Mutants of a nanobody against a GIY-YIG nuclease family protein

The target is a GIY-YIG nuclease family protein from the PVC group of bacteria, possibly one domain of a longer chain: MPDIHRVPGVCRANPLTPTIFIMYFVYILQSLSSGRFYIGSTDNILRRFHEHQSGFTKSTRNRGPWHMPYYEIHKDRSAATNRERELKRKKSAESIRRIISHG
The binder is a nanobody of 115 residues, which starts as: QVQLQESGGGLVQAGGSLRLSCAVSGITVSNKNLYWYRQAPGKQRELVAIILSRGFIDYADSAKGRFTISRDNTKNTVYLQMDNLKPEDTAVYYCNAETKYGSYWGQGTQVTVSS

A model of the two together, with the target as the first chain:
């Protein structure tokens, strides 16, 4: 059974030199004030979320505070970018809520 | 009524350790996004550690390798273990919980690291 919650681990061919995998995130934010959704992708979820909450991103500025009800992890940037586009093509809030609840 | 209460701050010499605790009531911590922030005097508040609802953990670059976030579901408490503390870690530390109903903050605990 595939473990969909398994974060890709460091593949240790050499225990003295850890191998770092870059993980790519596709995430959904929801405004606590308006209920509006924002969909994005990043290779650094902590920094990116902080940018959204701090008003450094134009599209989410002054529309927060934001929470992140959903994220998914991808092995490479093109997979994450393609998934982000797929989610953005969902035109209704109901479609987005369904993704959040079913994962 | 959701309440967050930080404790465990204090004065410590550089190289020392502190464990911050955030006792939570009114919600359970087990499936929430939980965060530690800090704010030094005259600076913007910064996010230093996250533990997301499905267990992903990450740290700001300034904290990696020195700080460890964790949660204890039986005590409904979130921790920040801070090791090898440096004077630049001096700040008020806040825990934050996010739910679909709101964003909840503690009052903060002061950490002071002397050289």
């Amino acid at each position: 059974m595939p473990d969909i919650h398994r974060v890709p681990g460091v593949c240790r061919a050499n225990p003295l030199t850890p191998t770092i995998f870059i993980m790519y995130f596709v995430y959904i934010l929801q405004s606590l004030s308006s209920g509006r959704f924002y969909i994005g992708s990043t290779d650094n979820i902590l920094r990116r979320f902080h940018e959204h909450q701090s008003g450094f991103t134009k599209s989410t500025r002054n529309r927060g505070p934001w929470h992140m009800p959903y994220y998914e992890i991808h092995k490479d940037r093109s997979a994450a970018t393609n998934r982000e586009r797929e989610l953005k093509r969902k035109k209704s809030a109901e479609s987005i809520r369904r993704i959040i609840s079913h994962g | 009524q959701v309440q967050l209460q930080e404790s465990g701050g204090g004065l410590v010499q550089a190289g020392g350790s502190l464990r911050l605790s955030c006792a939570v009531s009114g919600i359970t911590v087990s499936n929430k996004n939980l965060y530690w922030y800090r704010q030094a005097p005259g600076k913007q508040r910064e996010l230093v550690a996250i533990i997301l609802s499905r267990g992903f953990i990450d740290y700001a670059d300034s904290a990696k390798g020195r700080f460890t976030i964790s949660r204890d579901n039986t005590k409904n408490t979130v921790y920040l273990q801070m090791d090898n503390l440096k004077p630049e870690d001096t700040a008020v530390y806040y825990c934050n919980a996010e739910t679909k109903y709101g964003s909840y903050w503690g009052q903060g605990t002061q950490v002071t690291v002397s050289s």

Nuclease domains of the GIY-YIG type cut DNA. The site modelled here combines a helix, which offers Ile45, Leu46, Phe49, His50 and Gln53, with strands that offer Phe25 and the stretch from Trp66 to Tyr71. Loop residues such as Met23, Leu32 and Pro65 lie around them. The surface is therefore largely greasy and aromatic, with some polar side chains and exposed backbone.

In the starting model, the nanobody's CDR2 does much of the work. Ile50 and Asp58 pack against the target's Leu46, Leu52 sits on Met68 and Tyr71, and Phe56 fills a pocket formed by Met23, Phe25, Ile45 and Tyr71. Arg54 packs on Tyr71 and hydrogen-bonds to its backbone. From CDR1, Tyr35 stacks on Phe49 and Asn33 hydrogen-bonds to the backbone of Met68. Glu98 in CDR3 rests on His67, and the framework residue Leu47 covers Leu46 and His50. Both numberings run sequentially along the chains shown. Every structure and every outcome below is a model's prediction, and no experiment has yet tested any of them.

The first mutant carries Tyr35→Asn/Phe56→Gln, which places polar amides where Tyr35 meets the target's Phe49 and where Phe56 fills its pocket. It is predicted to bind far worse, and the starting design remains the running best. The model no longer settles on a reliable placement, so no new contacts can be read. A likely reason is that amides are poor replacements for aromatic rings against such a greasy surface, though the pair doesn't show which loss matters more.

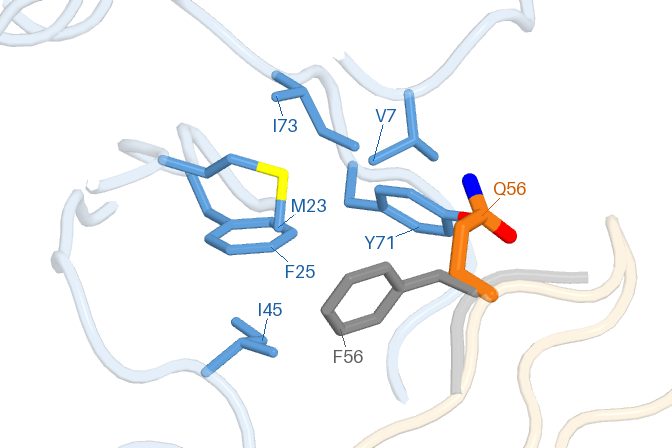
The Phe56→Gln substitution laid onto the earlier design's pose, with the old side chain in gray, the new one in orange and target residues including Met23, Phe25, Ile45 and Tyr71 in blue. Here and below, any dashes link polar atoms that lie close in one sampled model; only those that persist from model to model count as bonds in the text.

The next mutant combines Ser53→Asn/Arg54→Lys in CDR2. Ser53 has no steady contact with the target, while Arg54 packs on the target's Tyr71 and hydrogen-bonds to its backbone. This mutant is predicted to improve binding, and both substitutions are carried forward. Lys54 keeps the packing and the bond to Tyr71's backbone, and its side chain also bonds to the backbone of Gly103. Asn53 only grazes Pro69 and Tyr71. The extra hydrogen bond from Lys54 may explain the gain, but the two changes are not separated.

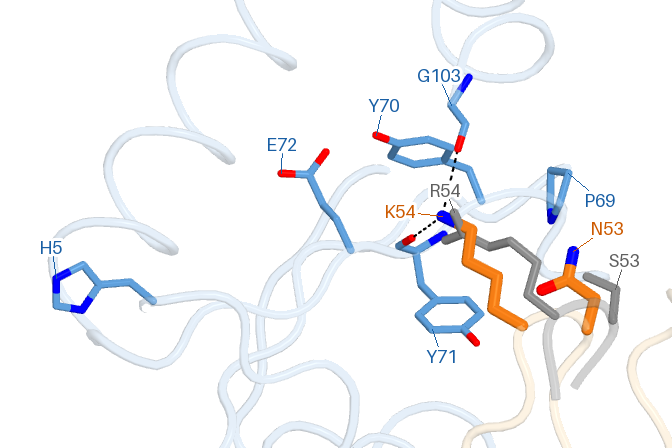
Ser53→Asn and Arg54→Lys beside the target's Pro69, Tyr71 and Gly103.

Lys100→Pro/Ser103→Gly moves to CDR3. Lys100 lightly touches the target's Leu32 and His67, and Ser103 lightly touches Leu32. The mutant is predicted to bind about as well as the running best, which stays in place. Pro100 now packs on His67, while Gly103 keeps its faint contact with Leu32. Both original contacts are weak, which probably leaves little to gain or lose.

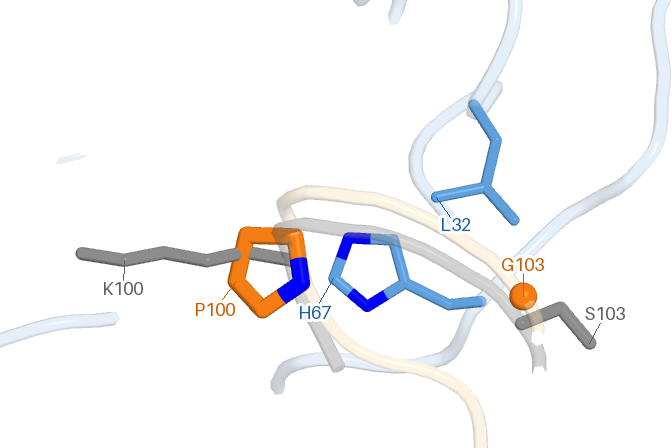
Lys100→Pro and Ser103→Gly near the target's Leu32 and His67.

In the Tyr35→Phe/Leu52→Tyr mutant, the first substitution removes only a hydroxyl from the ring on the target's Phe49. The second puts a larger aromatic side chain where Leu52 packs on Met68 and Tyr71. The modelled interface deteriorates severely, and the running best is unchanged. No dependable pose remains to show the new contacts. Tyr52 may simply be too bulky for the space Leu52 occupies, but this pair alone cannot prove it.

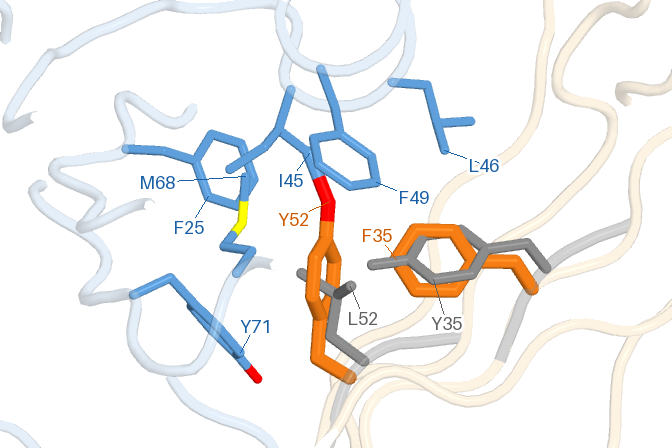
Tyr35→Phe and Leu52→Tyr, with the target's Leu46, Phe49, Met68 and Tyr71 among the residues drawn.

Thr99→Ile/Ser103→Thr changes two CDR3 residues at the margin: Thr99 brushes the target's Leu32 and His67, and Ser103 brushes Leu32. Predicted binding is essentially level with the running best, which is kept. The pose shifts somewhat. Thr103 packs on His67, Ile99 touches only His67, and Asn53 gains a hydrogen bond to Tyr71. Glu98 trades its bond to Gln53 for one to the backbone of Met68, while Phe56 loses its packing on Tyr71. These gains and losses plausibly offset one another.

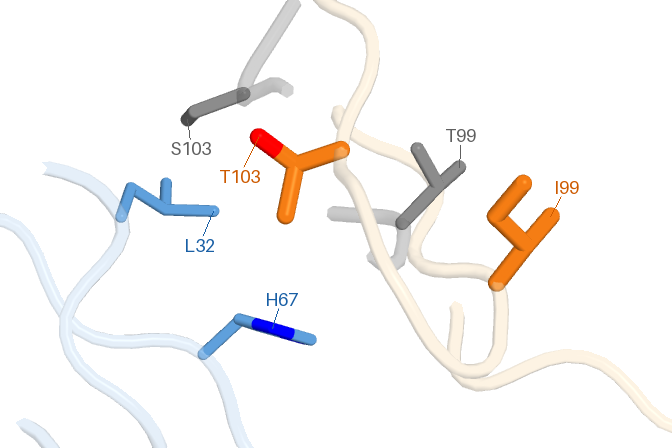
Thr99→Ile and Ser103→Thr near the target's Leu32 and His67.

Ile57→Phe/Tyr59→Lys returns to CDR2. Ile57 has no steady contact with the target, and Tyr59 only skims Leu46. This mutant is predicted to impair binding severely, so neither substitution is kept. The nanobody adopts a different pose, in which Phe57 packs on the target's Ile4 and Lys59 grazes His5 and Gly9. One inference is that a new exposed aromatic ring finds a greasy partner away from the original site, though the role of each change remains unresolved.

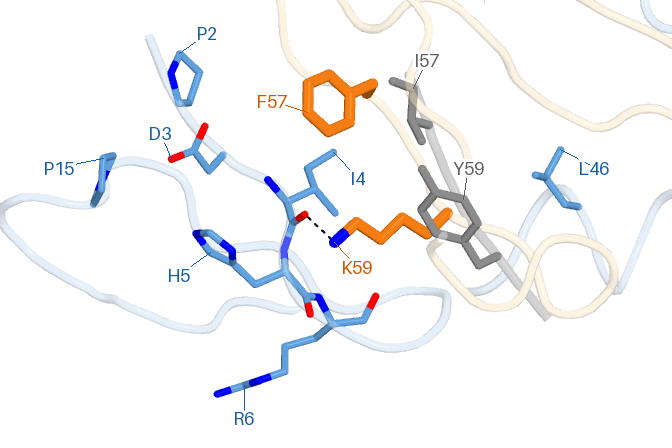
Ile57→Phe and Tyr59→Lys, with the target's Ile4, His5 and Leu46 among the residues drawn.

Tyr35→Val/Phe56→Leu keeps both positions hydrophobic but removes both rings. In the running best, Tyr35 packs on the target's Phe49 and Phe56 on Phe25, Ile45 and Tyr71. The mutant is predicted to bind far worse, and the running best stands. The model again gives no trustworthy pose. Smaller aliphatic side chains probably fill less of the space left by the two rings, but the damage cannot be assigned to one position.

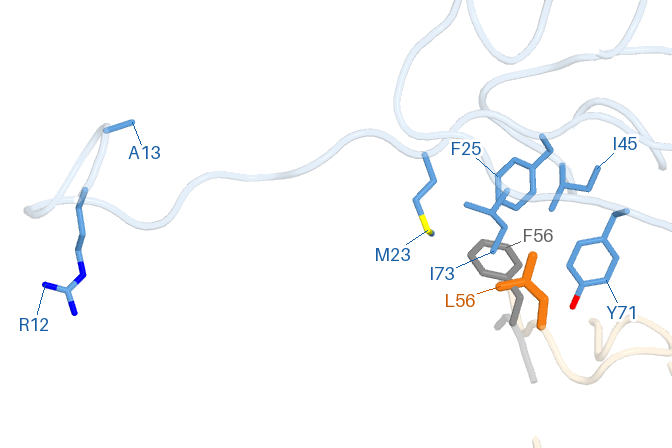
Phe56→Leu, with the target's Met23, Phe25, Ile45 and Tyr71 among the residues drawn.

Tyr59→Ile/Ser103→Asp replaces two residues with light contacts, Tyr59 on the target's Leu46 and Ser103 on Leu32. Binding is predicted to be worse, and the running best does not change. Ile59 still only touches Leu46, while Asp103 now packs against Leu32. Placing a negative charge against a greasy leucine is a plausible cost, although Ile59 may contribute too.

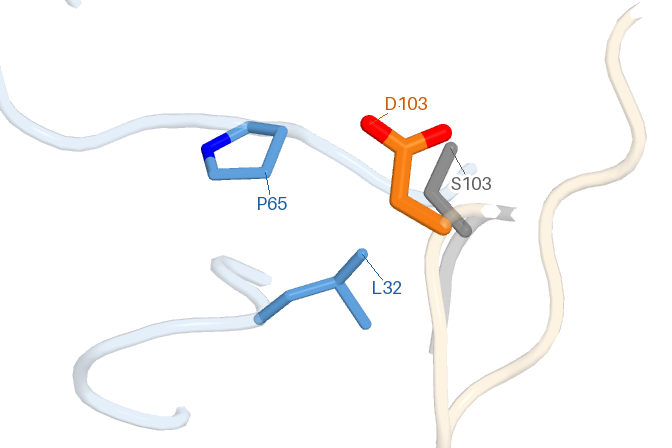
Ser103→Asp near the target's Leu32 and Pro65.

Leu52→Glu/Ser103→Arg introduces two charges. One replaces the leucine that packs on the target's Met68 and Tyr71, and the other replaces the serine that grazes Leu32. The modelled interface deteriorates badly, so the running best is retained. No reliable pose emerges. Glutamate is a poor substitute for leucine in a hydrophobic contact, which probably accounts for part of the loss; the share due to Arg103 is unknown.

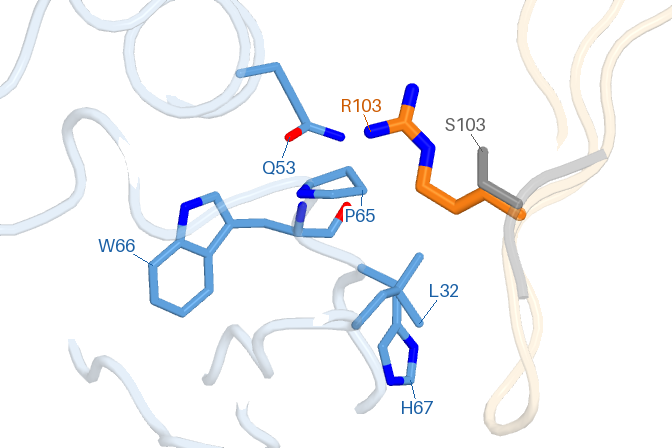
Ser103→Arg laid onto the earlier design's pose, with the target's Leu32, Gln53, Pro65, Trp66 and His67.

Ile50→Val/Gly102→Tyr trims one side chain and adds a large one. Ile50 packs on the target's Leu46, and Gly102 barely reaches Leu32. The mutant is predicted to bind far worse, leaving the running best as it was. Val50 still packs on Leu46, and Tyr102 finds no steady partner. Lys100 gains contacts with Ile100 and the backbone of Ser101, and Ser103 packs on Leu32, but Phe56 loses Tyr71 and Glu98 loses its bond to Gln53. The bulk of Tyr102 may disturb CDR3, though the contacts do not settle the matter.

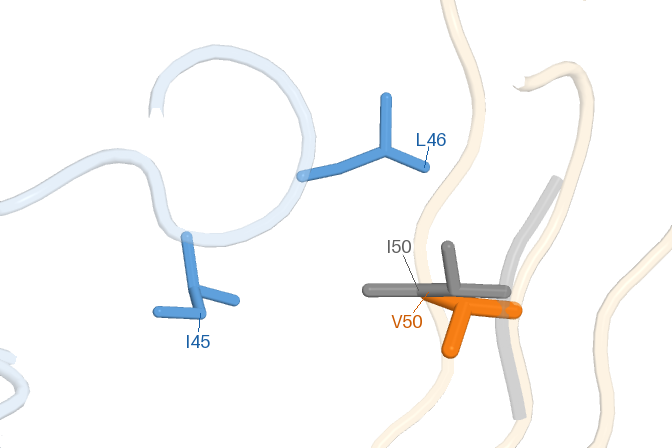
Ile50→Val against the target's Ile45 and Leu46.

Gly55→Tyr/Gly102→Ile adds side chains at two glycines, one grazing the target's Tyr71 and the other Leu32. Predicted binding falls sharply, and neither change is adopted. Tyr55 makes no steady contact and Ile102 only brushes His67. Leu52 gains Ile45, Lys100 gains Ile100 and Glu98 bonds to the backbone of Met68, yet Asp58 loses Leu46 and Glu98 loses Gln53. Added bulk where glycine fits is a reasonable suspect at either position.

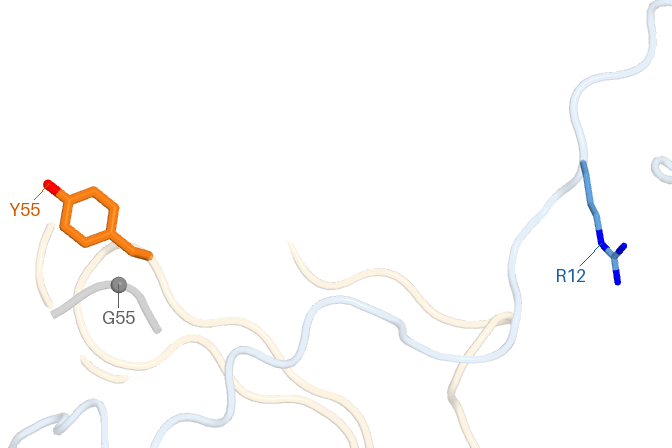
Gly55→Tyr near the target's Arg12.

Gly55→Ile tests position 55 by itself, where glycine only grazes the target's Tyr71. This single substitution is predicted to impair binding, and glycine stays. Ile55 touches Tyr71 no more firmly than before, even though Leu52 picks up packing on Ile45. The contacts do not fully explain the loss; a branched side chain may cost this part of CDR2 the freedom that glycine gives it.

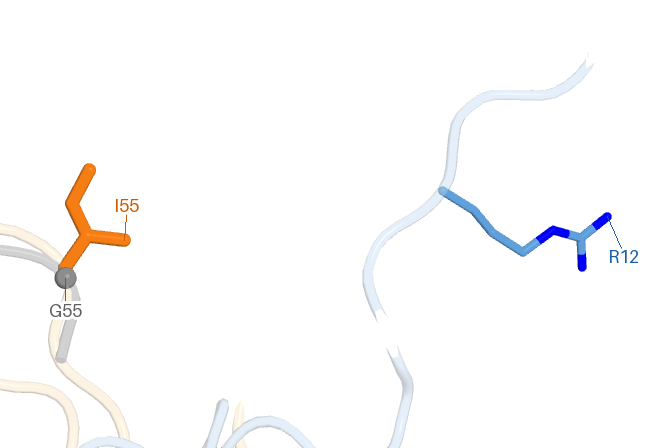
Gly55→Ile near the target's Arg12.

Tyr35→Phe/Phe56→Ile alters two of the main hydrophobic contacts: Tyr35 on the target's Phe49, and Phe56 on Phe25, Ile45 and Tyr71. The mutant is predicted to bind about as well as the running best, which is not replaced. Phe35 still packs on Phe49, and Ile56 packs on Phe25, Tyr71 and Ile73. Both substitutions preserve greasy contact, which probably explains the near-neutral result. It also suggests that Phe35 is not the main fault in the earlier pairing with Tyr52.

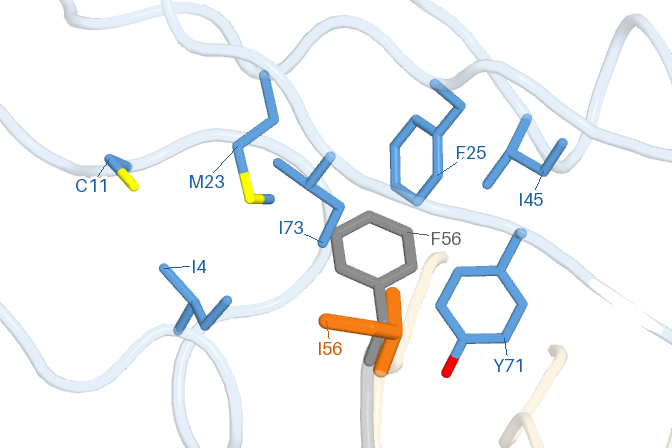
Phe56→Ile, with the target's Phe25, Ile45, Tyr71 and Ile73 among the residues drawn.

Tyr59→Ser/Ser103→Ala shrinks two side chains at the margin, where Tyr59 skims the target's Leu46 and Ser103 skims Leu32. The mutant is predicted to bind better, and both substitutions join the running best. Ser59 and Ala103 keep the same faint contacts, while Asp58 no longer packs on Leu46. The listed contacts therefore do not explain the improvement. Smaller side chains may ease the fit, but which of the two helps is unknown.

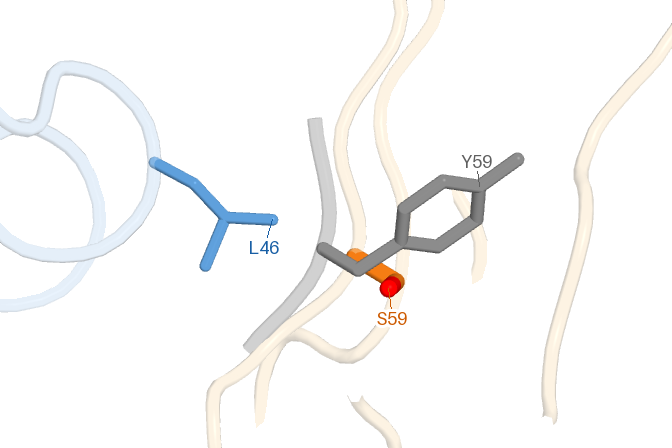
Tyr59→Ser beside the target's Leu46, with the old binder laid onto the new pose.

Glu98→Tyr is a single substitution in CDR3. Glu98 packs on the target's His67 and its side chain hydrogen-bonds to the backbone of Met68. With tyrosine there, the modelled interface improves, and Tyr98 is carried forward. It packs on Phe49, Gln53, Pro65 and His67, while Phe56 loses its packing on Tyr71. A broad aromatic side chain probably suits this mixed aromatic and polar patch better than a charged carboxylate, and because the change stands alone, the predicted gain belongs to it.

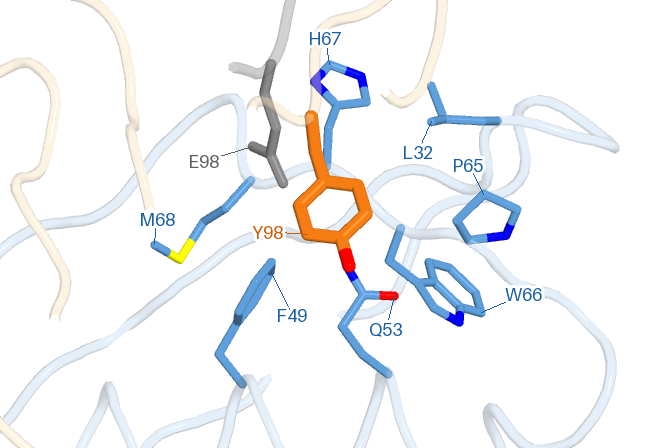
Glu98→Tyr, with the target's Phe49, Gln53, Pro65 and His67 among the residues drawn.

Leu52→Ala/Lys54→Asp changes two CDR2 contacts. Leu52 packs on the target's Met68 and Tyr71; Lys54 packs on Tyr71 and hydrogen-bonds to the backbones of Tyr71 and Gly103. The mutant is predicted to bind far worse, and the running best holds. No dependable pose survives. Alanine offers much less greasy surface, and aspartate is shorter and reverses the charge, so either change could do harm.

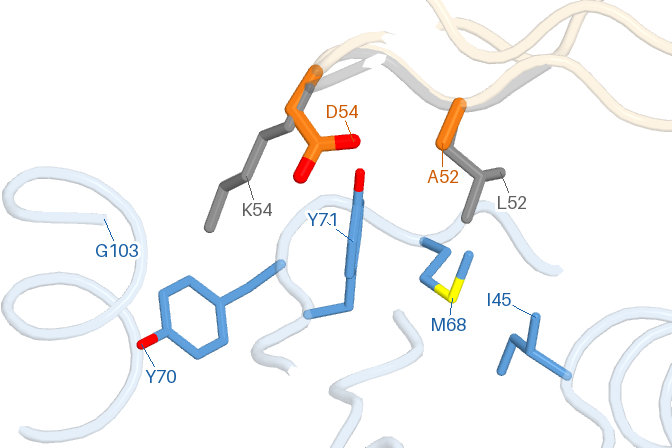
Leu52→Ala and Lys54→Asp laid onto the earlier design's pose, with the target's Ile45, Met68, Tyr70, Tyr71 and Gly103.

Tyr35→Gly/Thr99→Ser removes the ring that packs on the target's Phe49 and trims a threonine that brushes Leu32 and His67. Binding is predicted to be severely impaired, so both original residues stay. Gly35 has no steady contact, while Ser99 keeps the light touches of Thr99. Phe56 and Asp58 gain contacts with Tyr71 and Leu46, but the backbone bond from Lys54 to Tyr71 disappears. Losing the side chain at position 35 is the likelier cause, since position 99 changes little.

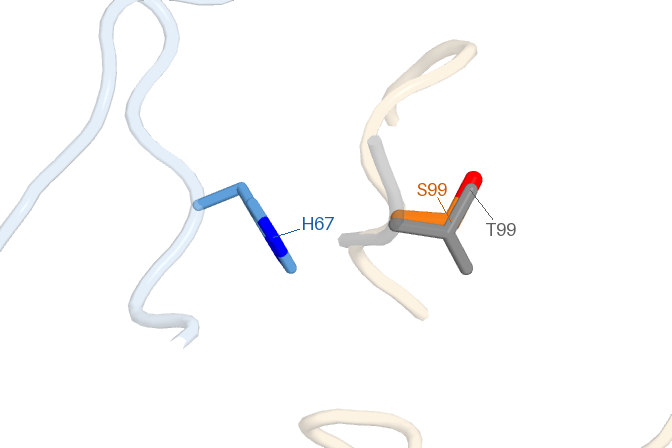
Thr99→Ser beside the target's His67.

The overall best is therefore the mutant completed by Glu98→Tyr. It differs from the starting design by Asn53, Lys54, Ser59, Tyr98 and Ala103, and it is predicted to bind far better than that design, with a confidently modelled interface. Its sequence is: QVQLQESGGGLVQAGGSLRLSCAVSGITVSNKNLYWYRQAPGKQRELVAIILNKGFIDSADSAKGRFTISRDNTKNTVYLQMDNLKPEDTAVYYCNAYTKYGAYWGQGTQVTVSS

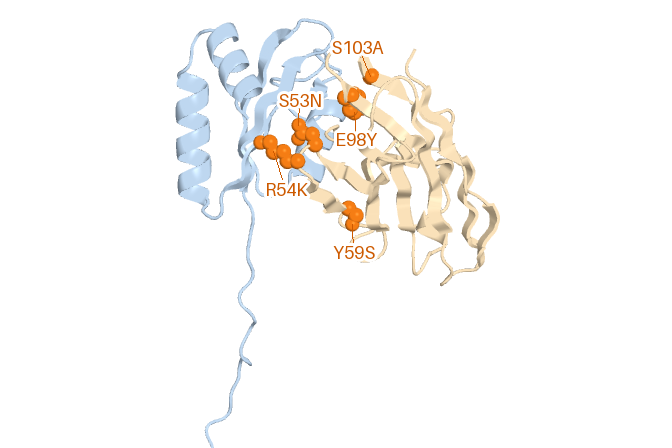
The whole final complex, with the target in pale blue, the binder in pale orange and the side chains that differ from the start as orange spheres.

Taken together, the predictions favor a binder that covers this target's greasy surface with well-fitted hydrophobic side chains and adds polar contacts at the backbone. Position 35 wants an aromatic ring on Phe49: phenylalanine is tolerated in one pairing, while every mutant with asparagine, valine or glycine there fares far worse. Position 52 favors leucine against Met68 and Tyr71, as the mutants with tyrosine, glutamate or alanine all lose heavily, though each carries a second change. Position 56 needs a hydrophobic side chain; phenylalanine serves well and isoleucine is tolerated alongside Phe35, whereas the pairs containing glutamine or leucine fail. Ile50 and Leu47 cover Leu46 in the final model, but the run says little about alternatives to them.

At position 54, a long, positively charged side chain that reaches the backbones of Tyr71 and Gly103 looks favorable, and the mutant with aspartate is much poorer. Position 98 gives the clearest positive lesson, with tyrosine favored over glutamate between Phe49 and His67. Glycine is best left at position 55, where isoleucine alone does harm, and probably at 102, where both larger residues appear in much weaker mutants. At position 103, small uncharged residues are accepted, while the mutants with aspartate or arginine do worse. Serine at 59 belongs to an improved pair, but its own share remains open. The main things to avoid are charge or lost bulk in the hydrophobic contacts, and extra bulk where glycine already fits.